The target here is the plasmid stabilization protein from a Parcubacteria group bacterium, possibly a single domain of it. The starting design is a minibinder of 87 residues. Every structure and every binding effect described below is computed, not measured, so whether any of these designs really binds is unknown.

Target sequence: MSLDANWELSVDPKVYKELSKIPKDYADKIIGVIESLAFDPYAGDIEKIKDEQCVWRRRVGRYRIFYELYPDSKLVSVFHIEIRGSKTY

Starting design: HSSSSSSSASSLSIARIESLLAELYAMIDRLDKKGGGFSEEEMFELFEKHREFSRALRGASPEIREEYRSVSRLVLKMMLRLVRKKQ

Co-folded model of the target and the binder:
Amino acid sequence: MSLDANWELSVDPKVYKELSKIPKDYADKIIGVIESLAFDPYAGDIEKIKDEQCVWRRRVGRYRIFYELYPDSKLVSVFHIEIRGSKTY
Amino acid sequence: HSSSSSSSASSLSIARIESLLAELYAMIDRLDKKGGGFSEEEMFELFEKHREFSRALRGASPEIREEYRSVSRLVLKMMLRLVRKKQ
Repeated sequence: MSLDANWELSVDPKVYKELSKIPKDYADKIIGVIESLAFDPYAGDIEKIKDEQCVWRRRVGRYRIFYELYPDSKLVSVFHIEIRGSKTY
Repeated sequence: HSSSSSSSASSLSIARIESLLAELYAMIDRLDKKGGGFSEEEMFELFEKHREFSRALRGASPEIREEYRSVSRLVLKMMLRLVRKKQ
């Protein structure tokens, strides 16, 4: 039953550093969204990144949360937060 | 019925996972008692330990991963609350 299981959530240490640079109000909201990924990583305004293996992006206002999604192991791995739509490469 | 030719490996996986989990709880409790006075280094070490824990879960059987899924989420939730206190 795919909808009964909650997801394992992990957060790259780099994301902690990125969160520390974000104003508290927005950081708190982003943390809430990150926590919510464990319950439903498909919720919200999401997009799968075509040129990356298992990489997804969730939009939260002006912020983008990047995570890897592994459905067969029920794992969500958050590895990057982007403040704007700016390109990272 | 799933057959495991690595029952020793499963036992080692559980032992590793339990050890890392115990360390994570101890670290989180210690940092939480500091109320936000903990250092950047302490937080980085906590996230590094959680990475080790997540890696151990990824290397484990599906049954083990399922068993520890709720605990894994709880630990990370506690860590993220510490991030909010630090800021």

In the model, the starting design lays two of its helices across the target. On helix 2, the binder's Glu40, Met43 and Phe47 rest against the target's Tyr16. Phe44, Phe47 and Arg51 meet Pro13, Arg51 also forms a salt bridge with Asp12, and Arg58 covers Leu75. On helix 3, Arg65 and Arg69 touch Ser73 and Asn6, Arg73 lies by Trp7 and Ala38, and Leu76 sits on Leu9, Ser10 and Val11. Further along, Leu80 meets Ile31, Val83 meets Tyr16 and Leu19, and Arg84 reaches Ile31 while its backbone hydrogen-bonds to Lys24. Gln87, at the tail, hydrogen-bonds to the backbone of Leu19.

Each design below edits the template, which is the best design so far. Try to guess each answer before reading it.

## Design 1: positions 54 and 58

What happens if helix 2 of the binder takes S54G and R58H together?

Prediction: the pair is tolerated, with no real change, and the template stays as it is. Ser54 only grazes the target's Glu8 and Ser10, and Gly54 keeps just the faint touch on Glu8. His58 still covers Leu75, as Arg58 does. Little contact is lost, which probably explains the flat result.

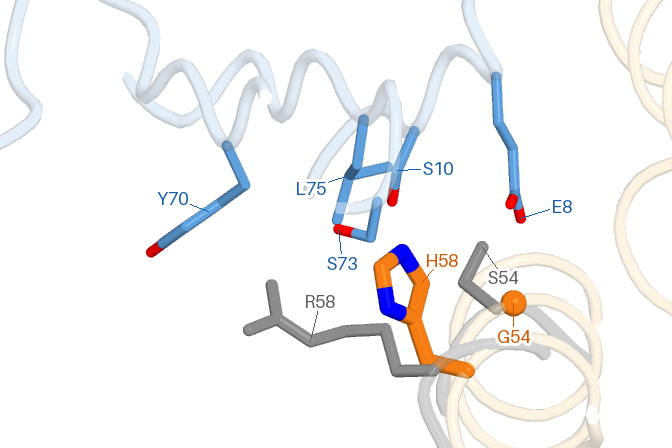
S54G and R58H near the target's Glu8, Ser10, Tyr70, Ser73 and Leu75, with old side chains gray, new ones orange and target residues blue. Only one of the repeated predictions is pictured each time, with dashes for its possible hydrogen bonds; the text follows the consensus of the predictions, so the two can differ.

## Design 2: position 54 again

What if the same small serine becomes a larger, nonpolar residue, S54V?

Prediction: the effect is neutral, and the template is kept. Val54 settles against the target's Ser10 more firmly than Ser54 does, and the binder's Ser72 gains a hydrogen bond to Glu8. Meanwhile Glu40 loses its contact with Tyr16. These gains and losses may roughly cancel.

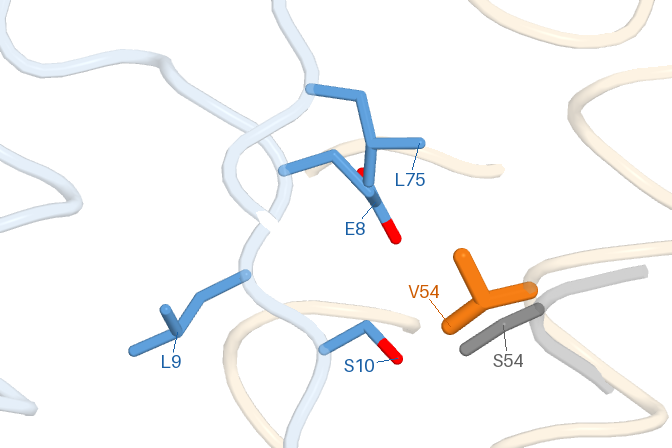
S54V beside the target's Glu8, Leu9, Ser10 and Leu75.

## Design 3: positions 47 and 86

Can helix 2 give up an aromatic ring, F47V, while helix 3 takes K86H?

Prediction: this double edit is tolerated at about the template's level, so the template does not change. Phe47 touches the target's Val11, Pro13 and Tyr16; Val47 keeps the last two. Lys86 has only a slight touch on Tyr16, and His86 has none that lasts. Glu40 also leaves Tyr16, but the binder's Met79 and Leu80 move onto it, which may make up for the smaller side chain.

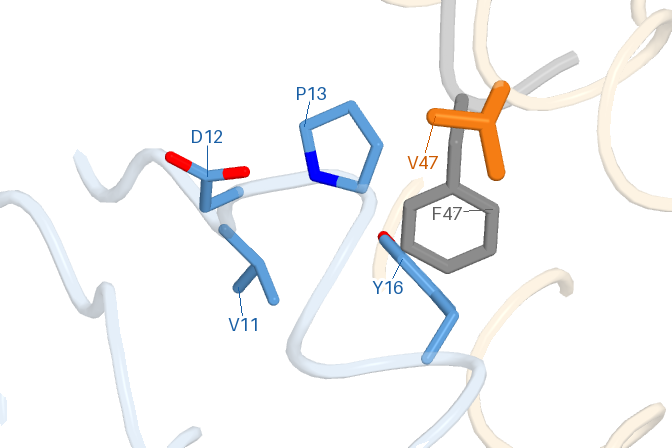
F47V near the target's Val11, Asp12, Pro13 and Tyr16.

## Design 4: position 87

Does the tail of the binder need its glutamine, or will Q87E do?

Prediction: Q87E makes no clear difference, and the template stands. Gln87 hydrogen-bonds to the backbone of the target's Leu19, while Glu87 holds no lasting contact. Glu40 loses Tyr16 as well. Since the result barely moves, the tail's hydrogen bond probably contributes little in the model.

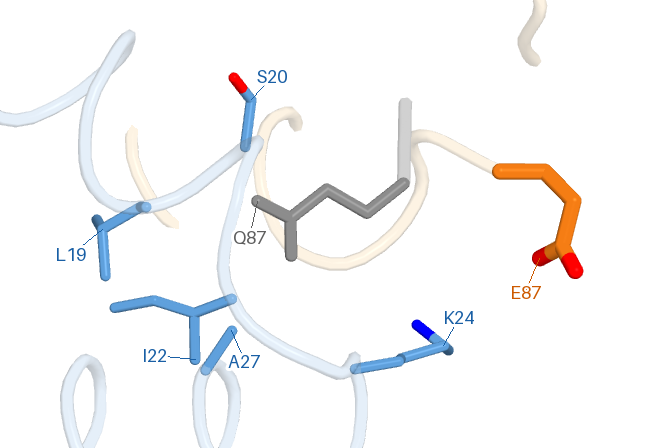
Q87E near the target's Leu19, Ser20, Ile22, Lys24 and Ala27.

## Design 5: position 72

On helix 3, what does a negative charge do in place of a small serine, S72D?

Prediction: the edit is damaging, and the template is retained. Ser72 lightly touches the target's Glu8. With Asp72 the model offers no placement reliable enough to read contacts from. A likely reason is charge: aspartate and Glu8 are both negative and should repel each other.

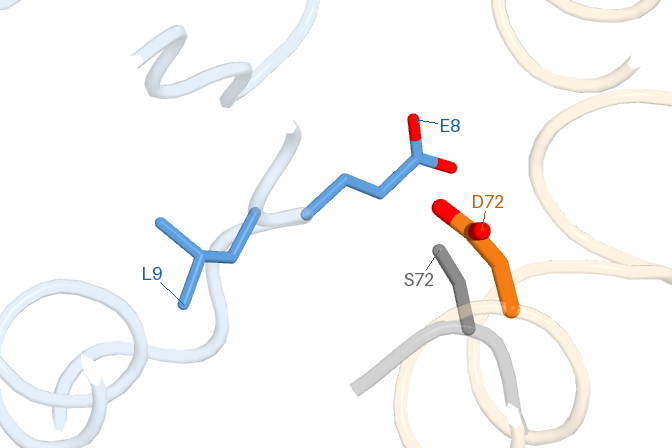
S72D beside the target's Glu8 and Leu9.

## Design 6: position 66

What if a charge is reversed on helix 3, E66R?

Prediction: E66R is tolerated, with no meaningful shift, and is not carried forward. Neither Glu66 nor Arg66 keeps a lasting contact with the target. Being outside the contact surface is probably why even a full reversal of charge matters so little.

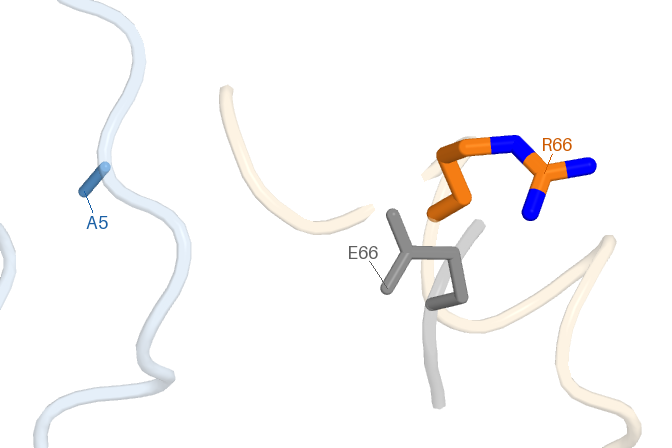
E66R, drawn with the target's Ala5.

## Design 7: position 51

Arg51 on helix 2 forms a salt bridge with the target's Asp12. What happens with R51H?

Prediction: the edit is advantageous, and R51H joins the template. His51 still rests against Pro13, but the salt bridge with Asp12 is gone, and Glu40 no longer touches Tyr16. The listed contacts therefore don't explain the gain. They show only that this salt bridge is not essential in the model.

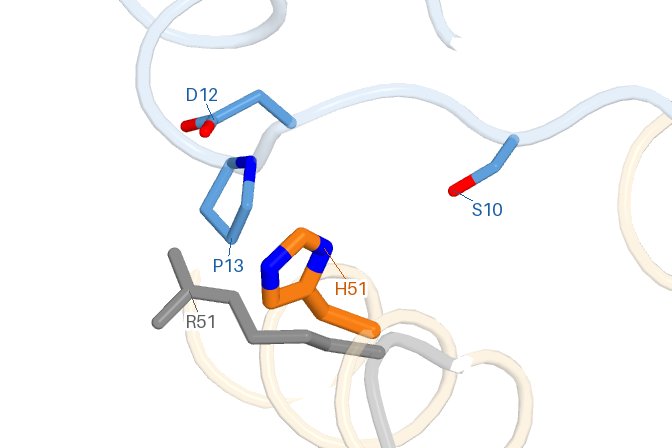
R51H near the target's Ser10, Asp12 and Pro13.

## Design 8: position 72 again

Could a large aromatic residue fill the space at this spot on helix 3, S72Y?

Prediction: the modelled interaction gets much weaker, and the template is unchanged. Ser72 makes faint contact with the target's Glu8 and Leu9, whereas Tyr72 leaves the model without a dependable pose. Tyrosine is far bulkier than serine, so crowding is a reasonable suspicion.

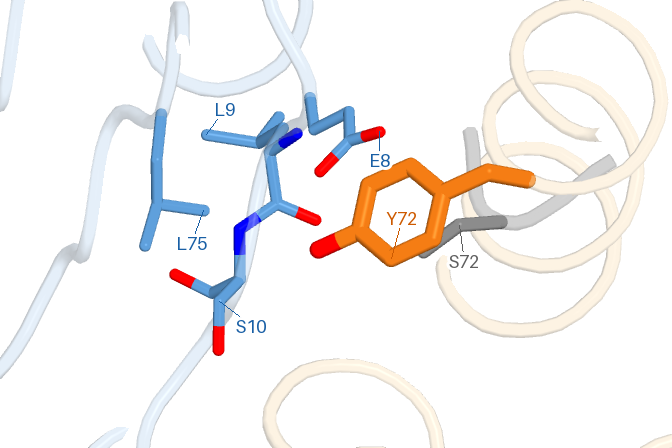
S72Y near the target's Glu8, Leu9, Ser10 and Leu75.

## Design 9: positions 43 and 80

What if both helices change a nonpolar contact residue at once, through M43E and L80Y?

Prediction: the pair is strongly damaging, and the template holds. Met43 rests on the target's Tyr16, and Leu80 on Ile31 and Glu35. No trustworthy pose emerges to show where Glu43 and Tyr80 go. Glu43 puts a charge where a nonpolar side chain had been, which may hurt, but the two edits can't be separated.

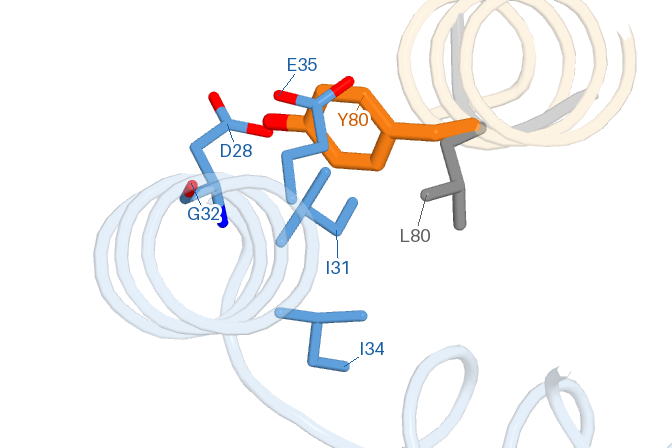
L80Y laid onto the earlier design's pose, near the target's Asp28, Ile31, Gly32, Ile34 and Glu35.

## Design 10: position 58 again

Is a nonpolar side chain a good match for the target's Leu75, as in R58M?

Prediction: R58M is damaging, so Arg58 stays in the template. The contacts alone don't show why: Met58 still covers Leu75, and the binder's Arg65 even gains Ser73. Perhaps this position favors a polar side chain, one that can touch Leu75 and still face water.

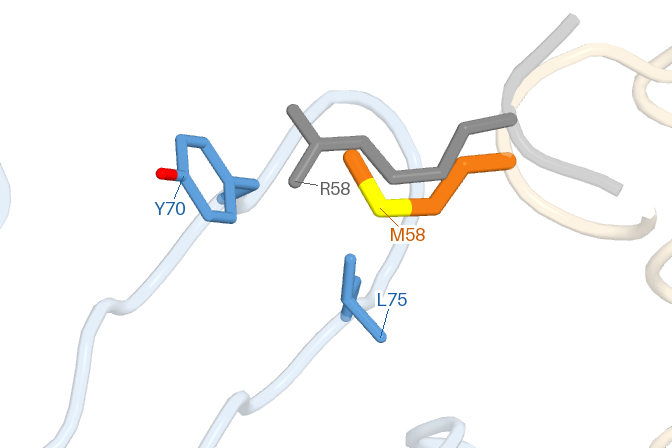
R58M beside the target's Tyr70 and Leu75.

## Design 11: position 84

Near the end of helix 3, can an aromatic ring stand in for arginine, R84Y?

Prediction: the predicted effect is strongly negative, and the template keeps Arg84. That residue touches the target's Asp28 and Ile31, forms a salt bridge with Glu35, and hydrogen-bonds to Lys24 through its backbone. Tyr84 gives no confident placement. Tyrosine lacks the positive charge that suits the acidic Asp28 and Glu35, which probably matters here.

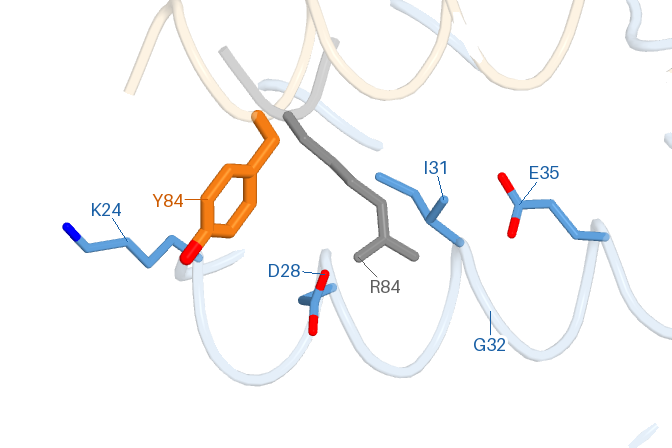
R84Y near the target's Lys24, Asp28, Ile31, Gly32 and Glu35.

## Design 12: positions 58 and 80

How much side chain can be trimmed away, with R58G on helix 2 and L80A on helix 3?

Prediction: this combination is severely damaging, and the template is left alone. Arg58 covers the target's Leu75, and Leu80 meets Ile31 and Glu35. With Gly58 and Ala80, the model finds no pose it can support. Both edits remove bulk from the interface, a plausible cause, though the share of each is unknown.

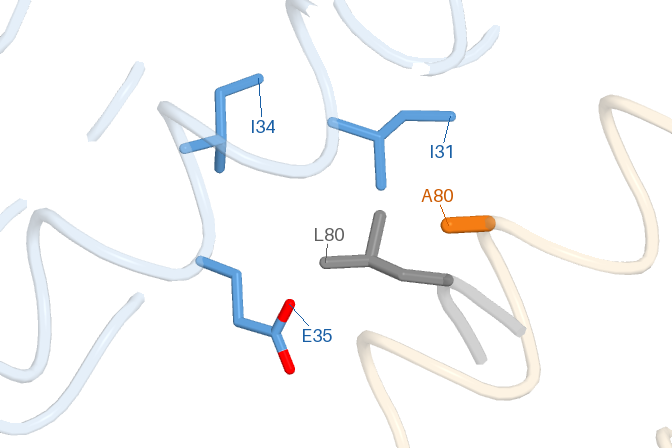
L80A near the target's Ile31, Ile34 and Glu35.

## Design 13: position 73

What if arginine in the middle of helix 3 becomes an aromatic, nonpolar residue, R73F?

Prediction: R73F is hugely advantageous and enters the template. Arg73 hydrogen-bonds to the backbone of the target's Trp7 and rests on Ala38. Phe73 instead touches Ala5, Leu9, Glu35, Ala38 and Phe39. Arg69 also gains a hydrogen bond to the backbone of Ala5, and Glu40 returns to Tyr16. A nonpolar ring probably suits these mostly nonpolar neighbors better than a charge.

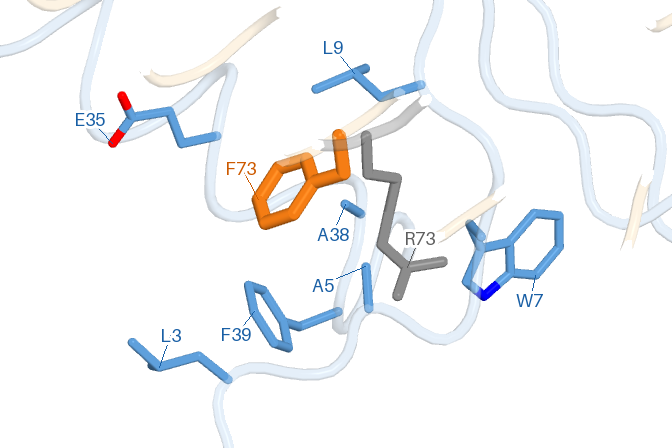
R73F among the target's Leu3, Ala5, Trp7, Leu9, Glu35, Ala38 and Phe39.

## Design 14: position 77

Does it matter which positive residue helix 3 carries here, as tested by K77R?

Prediction: the swap is tolerated, with nothing gained or lost overall, and Lys77 remains in the template. Both Lys77 and Arg77 lie against the target's Glu35. The positive charge beside an acidic residue is preserved, which likely accounts for the even result.

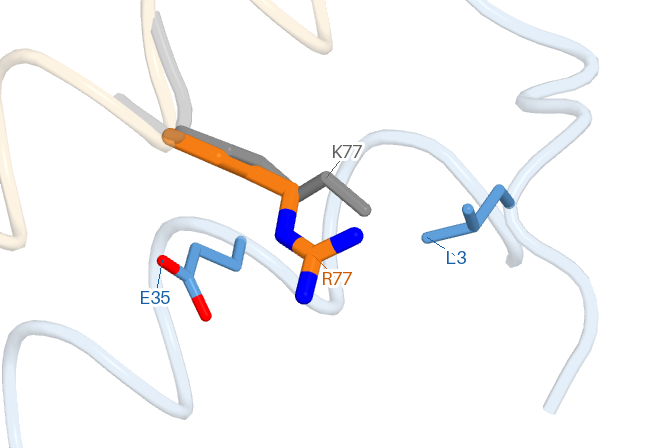
K77R beside the target's Leu3 and Glu35.

## Design 15: position 73 again

Is any nonpolar side chain enough at this position, or does F73M change things?

Prediction: F73M is severely damaging, and Phe73 stays. Met73 keeps the target's Ala38 and Phe39 but loses Ala5, Leu9 and Glu35. Glu40 leaves Tyr16, and Arg69 shifts its hydrogen bond from the backbone of Ala5 to that of Asn6. A new salt bridge from Arg84 to Asp28 doesn't compensate. Methionine has no aromatic ring, so it probably fills this site less well.

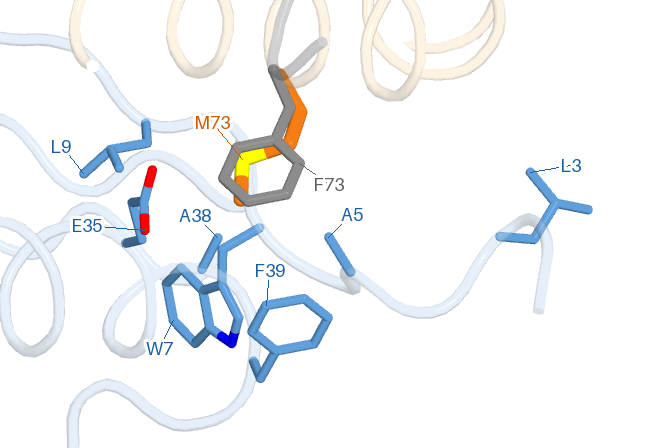
F73M among the target's Leu3, Ala5, Trp7, Leu9, Glu35, Ala38 and Phe39.

## Design 16: position 40

At the start of the helix 2 contact surface, how does E40H fare against the target's Tyr16?

Prediction: the modelled interaction gets stronger, and E40H is carried forward. Glu40 simply rests on Tyr16. His40 does the same and adds a hydrogen bond to it. Histidine pairs an aromatic ring with polar nitrogens, a mix that plausibly suits tyrosine.

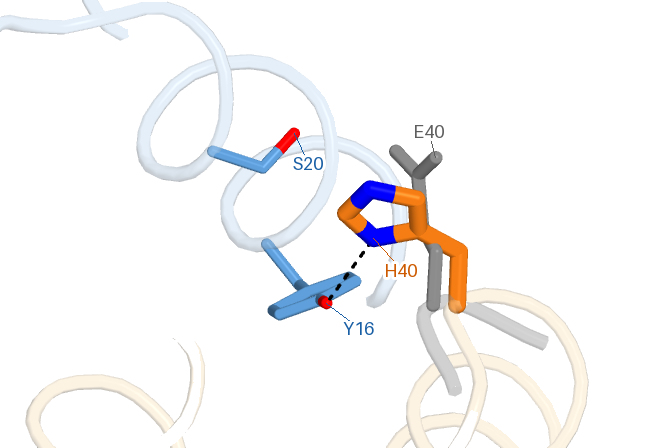
E40H near the target's Tyr16 and Ser20.

## Design 17: positions 58 and 80 again

What do a polar, uncharged residue on helix 2 and a larger nonpolar one on helix 3 do together, R58Q with L80F?

Prediction: the pair is advantageous, and both edits enter the template. Gln58 still covers the target's Leu75. Phe80 keeps Leu80's contacts with Ile31 and Glu35 and adds Ile34. The extra nonpolar contact may help, but neither edit is tested alone, so the credit can't be divided.

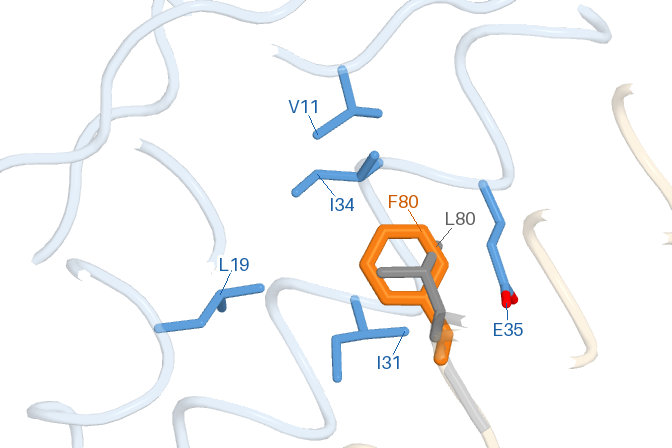
L80F near the target's Val11, Leu19, Ile31, Ile34 and Glu35.

## Design 18: position 44

Does adding a hydroxyl to an aromatic ring on helix 2, F44Y, alter the fit?

Prediction: F44Y is tolerated, about level with the template, which keeps Phe44. Both side chains rest against the target's Pro13 and Lys17. The aromatic ring is retained, and that is probably what counts here.

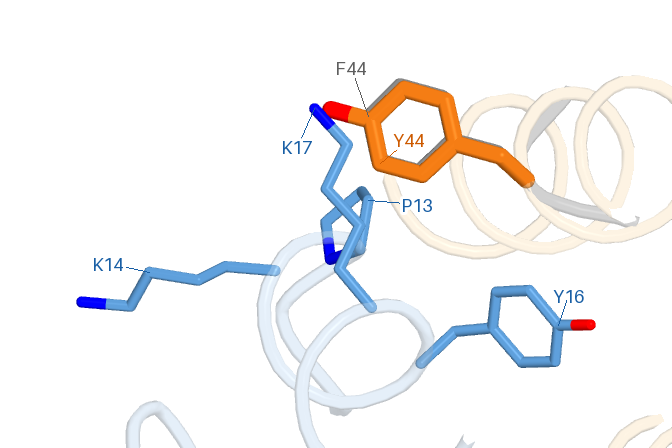
F44Y near the target's Pro13, Lys14, Tyr16 and Lys17.

## The design that comes out best

The best design overall is the starting one with E40H, R51H, R58Q, R73F and L80F. It is predicted to be far better than the start, and its modelled interface is a confident one.

Final design: HSSSSSSSASSLSIARIESLLAELYAMIDRLDKKGGGFSHEEMFELFEKHHEFSRALQGASPEIREEYRSVSFLVLKMMFRLVRKKQ

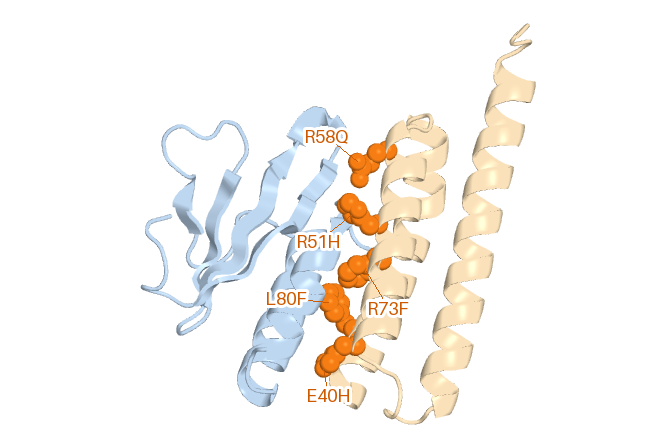
The whole final complex, with the target pale blue, the binder pale orange, and the side chains that differ from the start shown as orange spheres.

## What this target wants from a binder

The predictions favor a binder whose helix 3 presents nonpolar bulk to the target. Position 73 gives the clearest lesson: phenylalanine, among Ala5, Leu9, Glu35, Ala38 and Phe39, far outdoes both arginine and methionine. At position 80, by Ile31, Ile34 and Glu35, phenylalanine looks favorable, while alanine and tyrosine appear only in failing pairs. All three came with a second edit, so this lesson is tentative.

Helix 2 should cover Tyr16 and Pro13. Histidine suits position 40, and an aromatic residue serves at 44. Histidine is also favored over arginine at 51, for reasons the contacts leave open. At 58, over Leu75, polar side chains fare better than methionine.

Charge needs care. Arginine at 84 suits the acidic Asp28 and Glu35, and a positive residue at 77 suits Glu35. Position 72, close to Glu8, is best kept small and free of negative charge. Positions 54, 66 and 87 tolerate the changes tried, so they offer freedom more than gain.